Mutations in a minibinder against a bacterial HTH domain-containing protein

The target is a bacterial helix-turn-helix (HTH) domain-containing protein.

Target sequence: MEERILTNHEELAYRYCHQDFKGLTTAKAAEKMGVTQRRVQQLLRSAVQKCPQLLPILTKRQTEIRLLINDDGFTSEQIAQLLNISIHTVGSTVSVLKTKGIYLEKRKPTLSYQKWMDNQITEKF

Starting binder sequence: MPRYSEDEMRELAGQAAEEILFGDPDEPDPDDPGAIALAILRSLPRRKLRRYMRIMRRMVRRAVAA

Modelled complex:
Amino acid sequence: MEERILTNHEELAYRYCHQDFKGLTTAKAAEKMGVTQRRVQQLLRSAVQKCPQLLPILTKRQTEIRLLINDDGFTSEQIAQLLNISIHTVGSTVSVLKTKGIYLEKRKPTLSYQKWMDNQITEKF
Amino acid sequence: MPRYSEDEMRELAGQAAEEILFGDPDEPDPDDPGAIALAILRSLPRRKLRRYMRIMRRMVRRAVAA
């Protein structure tokens, strides 16, 4: 258990990509770091090998959908409509979130959900 | 589609698991081995798809639980 300290590049890649920091894609992080996307993925892998607690790392879409479910209570159909993506894409994203160990609680009405529902009813008339 | 041995399929599942862990499966890099592996798994017939996607998901869950 000797390589517990991240190198400067490993820490930078992690801070660019982790949702609690910059939350960038690996492609965008690579742009900022002046390296290839493959190099960023290798840096993240190396960082996680040293410190497995750095997982999970979520993409922007995964983070958005997690928040829409857990904080705002939207259903998958509503999320698909809100984000203008297919319901299949929402379903696959939810599956990935669950596989990464993200808890997705049962939907609860929220103010945002109530406003969204009111807009749907009004627009149908 | 090429026929893959059981060992080759498990290697593809591991590469796909790394794509899930560190990549963006909705915006894959077509040159990345993990993205290629995930695409191969997703193209399998239903029985093999279910089997190797389950193996891949187990690998991801084990990594995040460590």
């Amino acid at each position: 258990m000797e390589e517990r300290i991240l190198t400067n590049h490993e820490e930078l890649a992690y801070r660019y990509c982790h949702q609690d920091f910059k939350g960038l894609t690996t492609a965008k992080a690579a742009e900022k770091m002046g390296v290839t996307q493959r190099r960023v993925q290798q840096l993240l892998r190396s960082a996680v090998q040293k410190c497995p607690q750095l997982l999970p790392i979520l993409t922007k879409r995964q983070t958005e959908i997690r928040l829409l479910i857990n904080d705002d209570g939207f259903t998958s159909e509503q999320i698909a409509q809100l984000l203008n993506i297919s319901i299949h894409t929402v379903g696959s994203t939810v599956s990935v979130l669950k596989t990464k160990g993200i808890y997705l609680e049962k939907r609860k009405p929220t103010l945002s959900y109530q406003k969204w529902m009111d807009n749907q009813i009004t627009e149908k008339f | 589609m090429p026929r893959y041995s059981e060992d080759e399929m498990r290697e593809l599942a591991g590469q796909a698991a790394e794509e899930i862990l560190f990549g963006d499966p909705d915006e894959p890099d077509p040159d990345d081995p993990g993205a290629i592996a995930l695409a191969i798994l997703r193209s399998l017939p239903r029985r093999k798809l279910r089997r190797y996607m389950r193996i891949m998901r187990r690998m991801v869950r084990r990594a995040v639980a460590a």

All structures and binding effects described here are computed predictions, not measurements.

Design 1. D26Q, in the binder loop after helix 1, is inferior by the score to the starting design, which remains the reference. D26 lies against target R61 and forms a salt bridge with it. Glutamine lacks the charge for that pairing, which may be why the mutant cannot be placed reliably on the target.

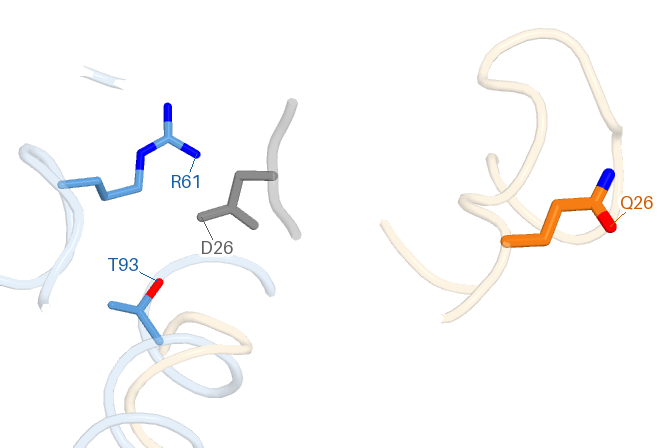
D26Q overlaid on the earlier design's pose near target R61 and T93, with the old side chain gray, the new one orange and target residues blue. These views use one predicted model apiece and draw its polar contacts as dashes; only those that persist from model to model count as bonds in the text.

Design 2. E19L, in binder helix 1, is superior by the score and becomes the reference. E19 only grazes target Q41, and leucine makes no lasting contact, so the gain is probably indirect. Binder I20 trades its contact with target V96 for one with the side of K100, and binder F22 adds target Q41. In the loop, D24 leaves target T59 and hydrogen-bonds to the backbone of target T26, while D26 no longer rests against target R61.

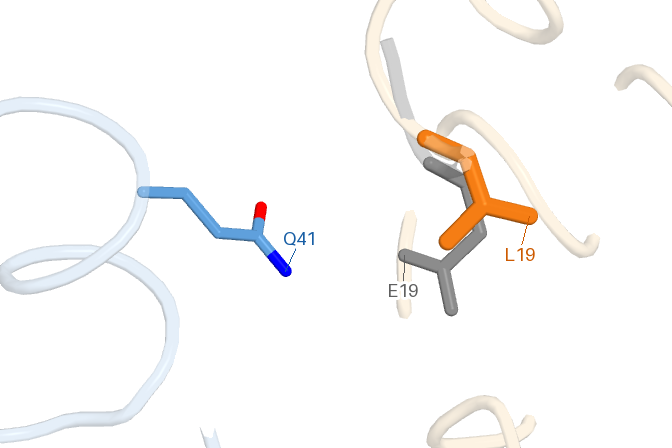
E19L with target Q41.

Design 3. With L21V in helix 1, the binder is far inferior by the score. L21 makes a hydrophobic contact with target L55, whereas the valine mutant has no dependable binding pose. Valine is shorter, branches nearer the backbone and is less suited to a helix, so it may fail to reach L55.

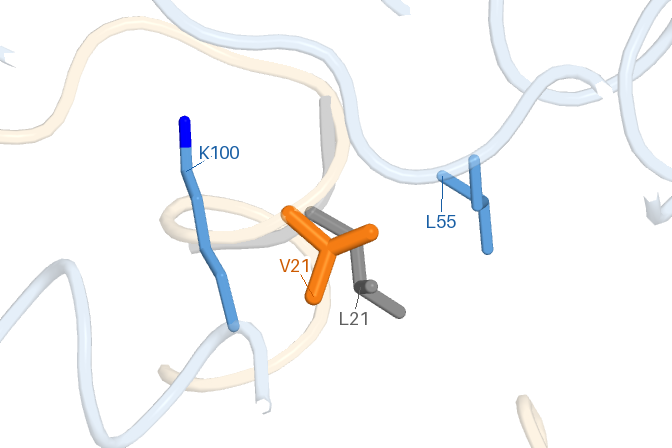
L21V with target L55 and K100.

Design 4. D26Q, now made alongside E19L, is superior by the score and is carried forward. In the reference, D26 hydrogen-bonds to target Q62 and T93 and lies against T93. Glutamine keeps these contacts, adds a hydrogen bond to target S92 and rests against S92 and V96. A longer, neutral amide seems to suit this uncharged patch. Unlike in design 1, there is no salt bridge to lose, which may explain the opposite outcome.

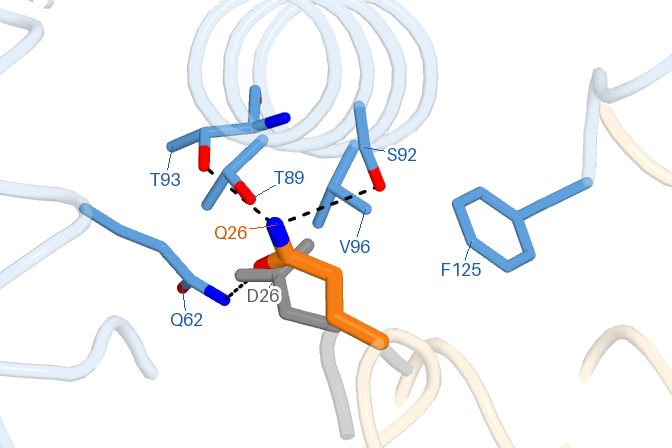
D26Q with target Q62, T89, S92, T93, V96 and F125.

Design 5. The loop mutation D24N gives a far inferior score. D24 sits against target T25 and T26, hydrogen-bonding to the backbone of T26 and A27 and to the side chains of T26 and Q37. With asparagine, the binder's placement becomes uncertain. A carboxylate is well suited to accepting bonds from backbone NH groups at the start of a helix, and an amide of the same size probably cannot sustain this network.

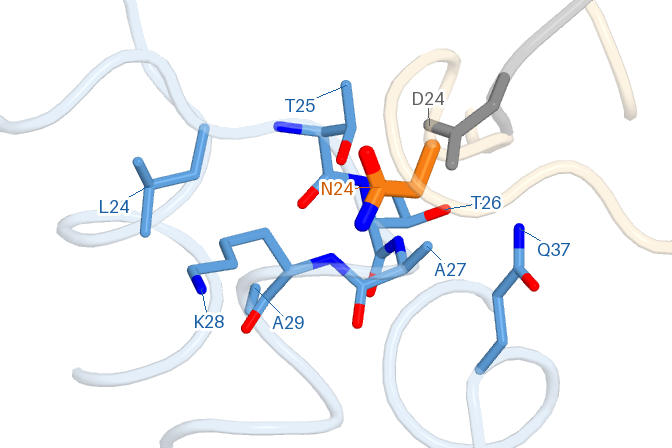
D24N overlaid on the earlier design's pose, with target L24, T25, T26, A27, K28, A29 and Q37.

Design 6. P25T, in the same loop, is far inferior to the reference by the score. The proline ring lies against target V96, and no reliable complex is predicted with threonine. Proline may both supply a nonpolar surface and stiffen the backbone between binder D24 and Q26, each of which makes several hydrogen bonds.

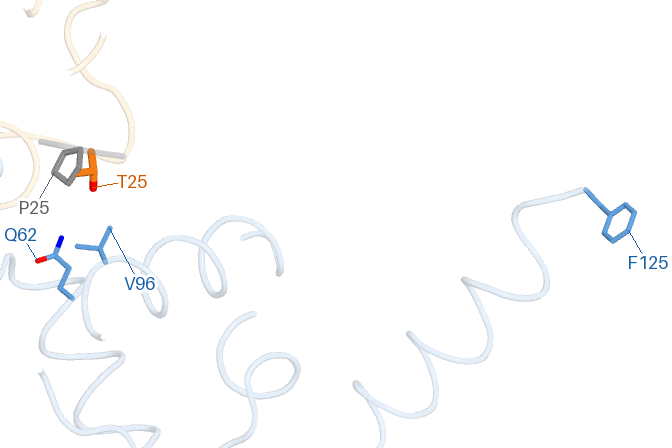
P25T with target Q62, V96 and F125.

Design 7. By the score, F22L in helix 1 is far inferior. F22 nestles against Q41, L44, R45 and V48, which span two turns of one target helix. The leucine mutant has no well-defined position on the target. Hydrophobicity alone appears insufficient, and the broad aromatic ring is probably needed to cover this surface.

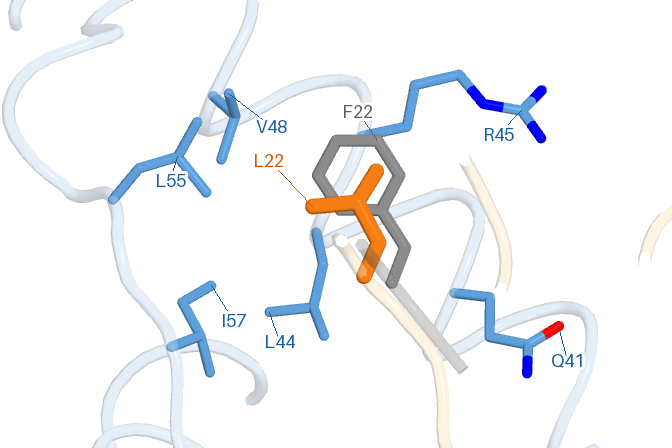
F22L with target Q41, L44, R45, V48, L55 and I57.

Design 8. R46Y, at the start of binder helix 3, yields a design far inferior by the score. Neither arginine nor tyrosine touches the target consistently, and the only contact lost is the packing of binder Q26 against target T93. The contacts do not account for so large a decline.

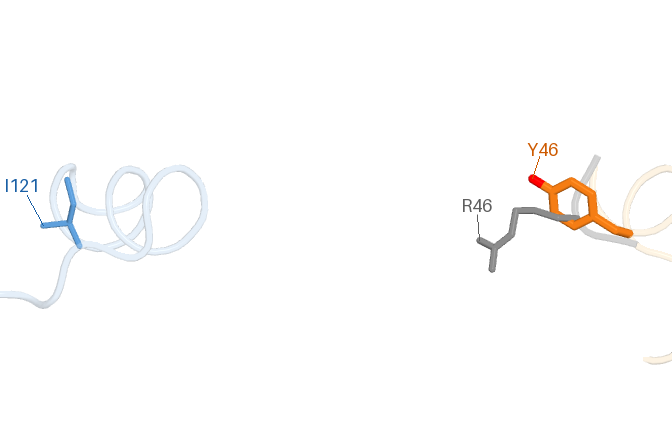
R46Y with target I121.

Design 9. Q26N in the loop is about level with the reference by the score, and Q26 is retained. Asparagine keeps the hydrogen bonds to target S92 and T93, but loses the bond to Q62 and the close packing against S92, T93 and V96. The two shared bonds, made by a neutral amide, may be what matters most here.

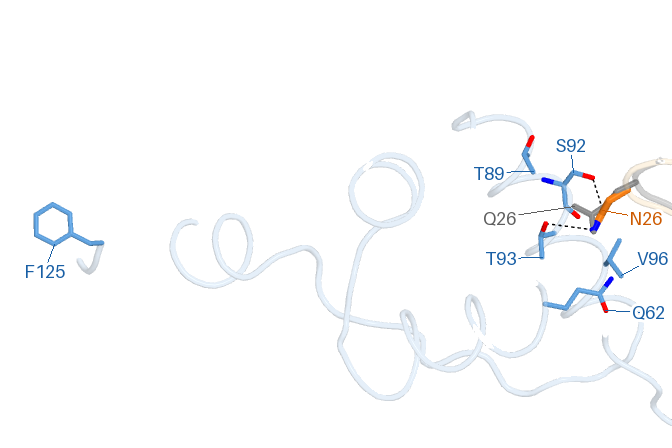
Q26N with target Q62, T89, S92, T93, V96 and F125.

Design 10. Reversing a charge in helix 3 with R61E makes the design far inferior by the score. Binder R61 hydrogen-bonds to the backbone of target K98, and the glutamate mutant cannot be positioned with confidence. Arginine can donate to the exposed carbonyls at the end of a helix, whereas glutamate cannot and may be repelled by them.

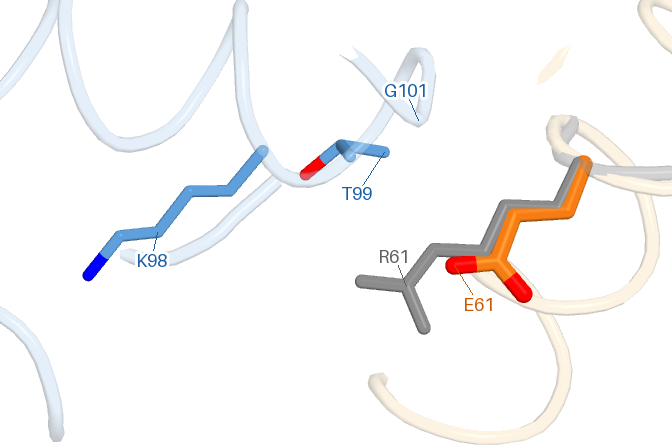
R61E overlaid on the earlier design's pose, with target K98, T99 and G101.

Design 11. V64A, near the end of helix 3, is far inferior by the score. V64 rests against target P56, and with alanine the predicted complex is unreliable. Removing two methyl groups probably leaves the side chain too small to maintain this nonpolar contact.

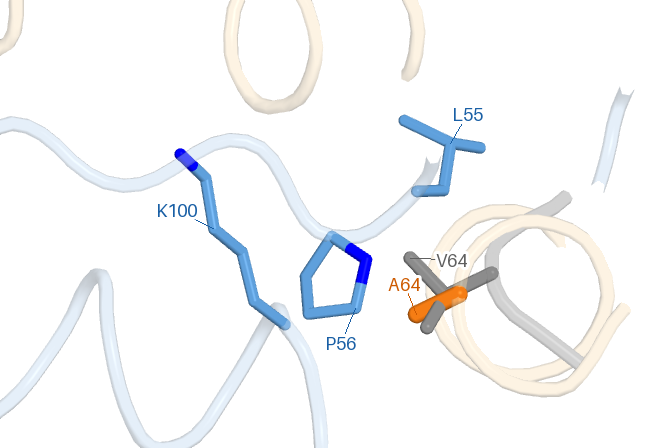
V64A with target L55, P56 and K100.

Design 12. The score for M53L, in helix 3, is far inferior to that of the reference. M53 has no persistent contact with the target, yet the leucine mutant lacks a trustworthy pose. No lost contact explains this, although branched leucine might fit poorly within the binder itself.

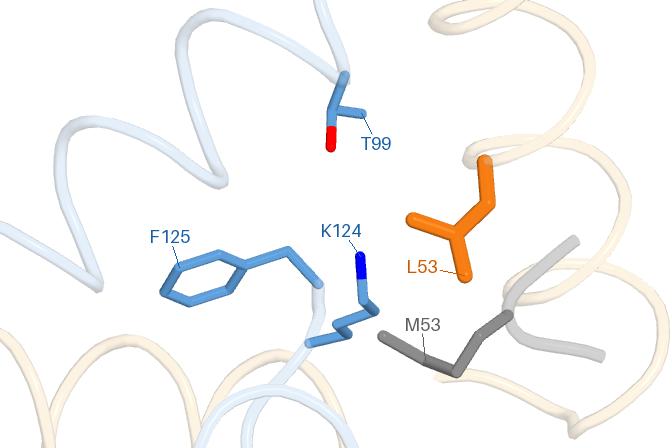
M53L overlaid on the earlier design's pose, with target T99, K124 and F125.

Design 13. R61N in helix 3 is far inferior by the score. The hydrogen bond from arginine to the backbone of target K98 is lost, and asparagine only brushes target T99, K100 and G101. Since a neutral residue also fares badly, repulsion cannot be the whole explanation for design 10. The position appears to need the reach or positive charge of arginine.

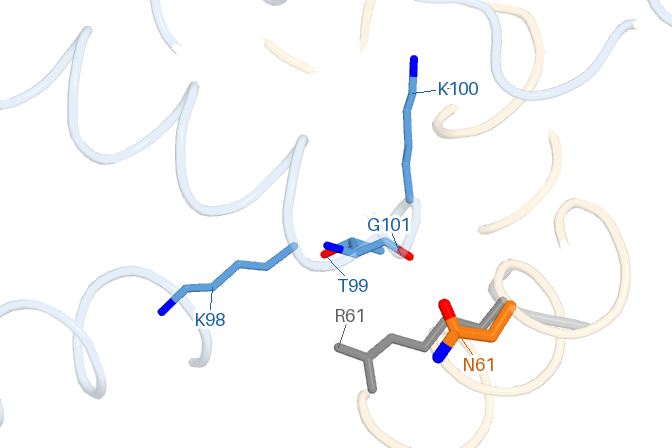
R61N with target K98, T99, K100 and G101.

Design 14. M53Y in helix 3 leaves the score essentially unchanged and is not adopted. Neither methionine nor tyrosine engages the target steadily. The position thus accepts a large aromatic residue, so the result with leucine is unlikely to reflect a strict need for methionine. The contacts do not show why the two replacements differ.

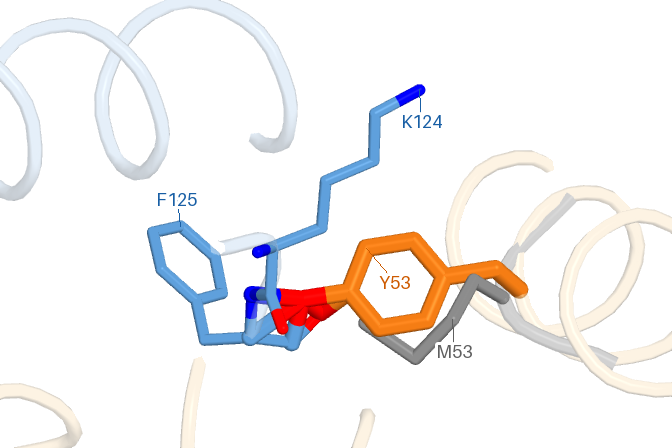
M53Y with target K124 and F125.

Design 15. R42Q, in binder helix 2, is far superior by the score and becomes the reference. Arginine has no stable contact, whereas glutamine hydrogen-bonds to the backbone of target K124, next to the C-terminus. In this complex, the terminal target residue F125 is surrounded by binder P25, Q26, L38, M53, M56 and R57. The new bond may hold the target's tail against the binder, and removing a positive charge near K124 may also help.

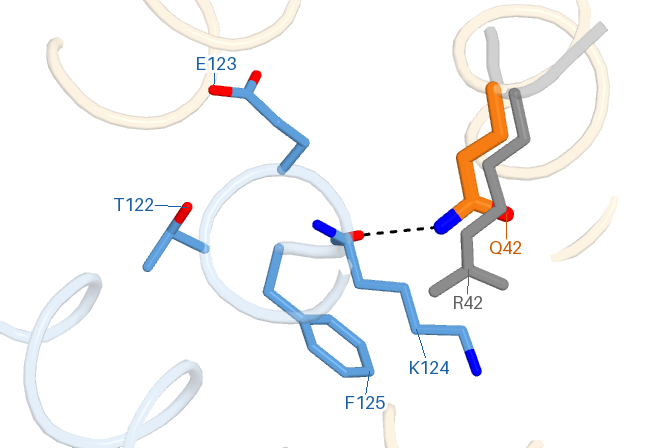
R42Q with target T122, E123, K124 and F125.

Design 16. A66M, at the binder's C-terminus, is neither clearly superior nor inferior by the score, and alanine stays. Both side chains make only glancing contact with target P52. The added bulk finds no new partner, as might be expected at a flexible chain end.

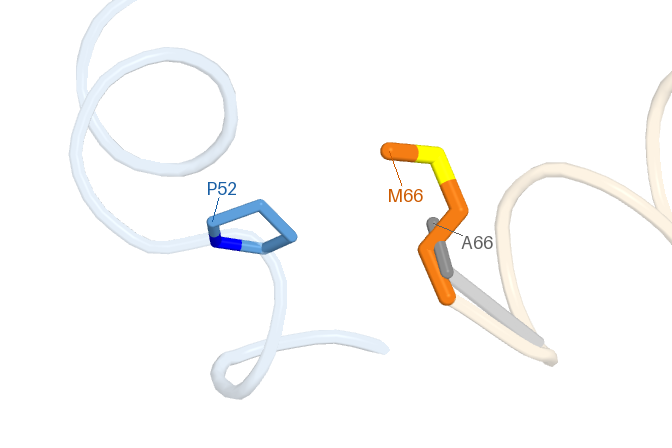
A66M with target P52.

Design 17. With E18W in helix 1, the design is inferior by the score. E18 forms a salt bridge with target R45. Tryptophan instead lies against target Q42 and R45, and binder I20 loses contact with target T99. The added surface apparently does not compensate for the charge pair, and the large ring may shift helix 1.

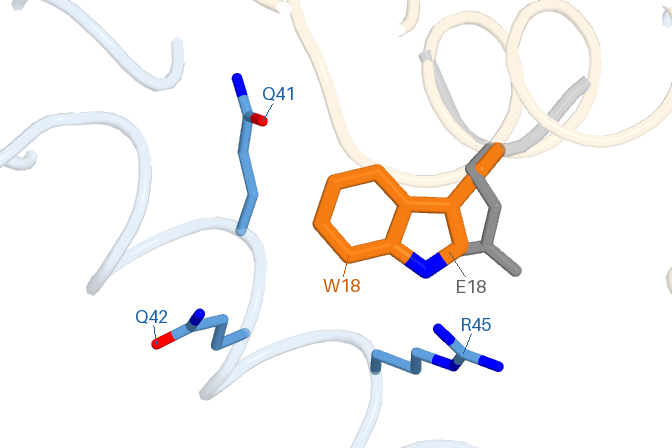
E18W with target Q41, Q42 and R45.

Design 18. Q26D, which restores the starting residue in the loop, is inferior by the score. Q26 hydrogen-bonds to target Q62, S92 and T93 and lies against S92, V96 and F125. Aspartate turns instead to target T59 and R61, forming a hydrogen bond and a salt bridge, and binder P25 also meets T59. Binder I20 exchanges its packing against target T99 and K100 for a backbone hydrogen bond to K100, V64 gains target K100, and F22 loses target Q41. The charge seems to draw the binder toward its less favorable starting arrangement.

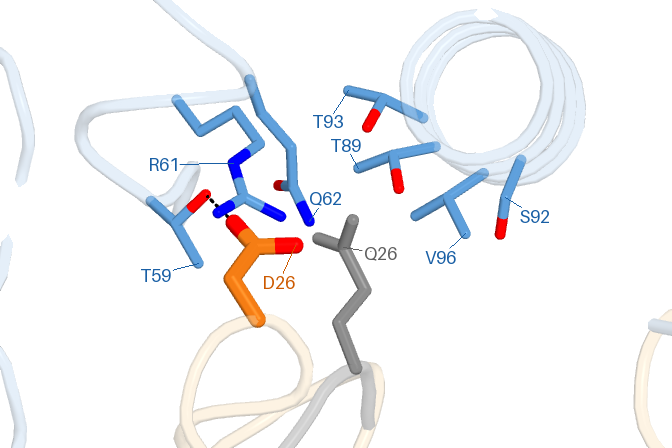
Q26D with target T59, R61, Q62, T89, S92, T93 and V96.

The best design overall is design 15, which carries E19L+D26Q+R42Q. It is far superior to the starting design by the score, and its interface is predicted with confidence.

Final binder sequence: MPRYSEDEMRELAGQAAELILFGDPQEPDPDDPGAIALAILQSLPRRKLRRYMRIMRRMVRRAVAA

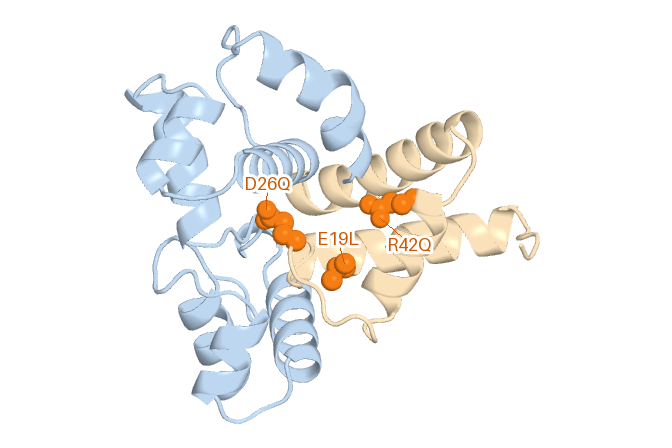
The whole final complex, with the target pale blue, the binder pale orange and the side chains that differ from the start as orange spheres.

The predictions favor a binder with well-fitted nonpolar side chains: an aromatic ring at position 22 against target Q41, L44, R45 and V48, leucine at 21 against target L55, proline at 25 against target V96, and valine at 64 against target P56. Binder I20 and V60 cover target T99 and K100, although neither is tested by mutation. Leucine is preferred to glutamate at binder position 19, apparently through its effect on other contacts.

Among polar residues, the predictions favor aspartate at binder position 24 for target T26, A27 and Q37, and glutamate at 18 for target R45. Once L19 is present, they favor a neutral amide at 26 for target S92 and T93. Glutamine at 42 is preferred for the backbone of target K124, with nonpolar binder residues enclosing target F125. Arginine is preferred at binder position 61, beside target K98 to G101, though in the final complex it rests against G101 instead of bonding to K98.

The changes to avoid, by these predictions, are shrinking the nonpolar side chains at 21, 22 and 64, replacing P25, removing the charges at 18, 24 or 61, and restoring aspartate at 26. Positions without steady target contact also call for care, since R46Y and M53L each carry a large predicted cost.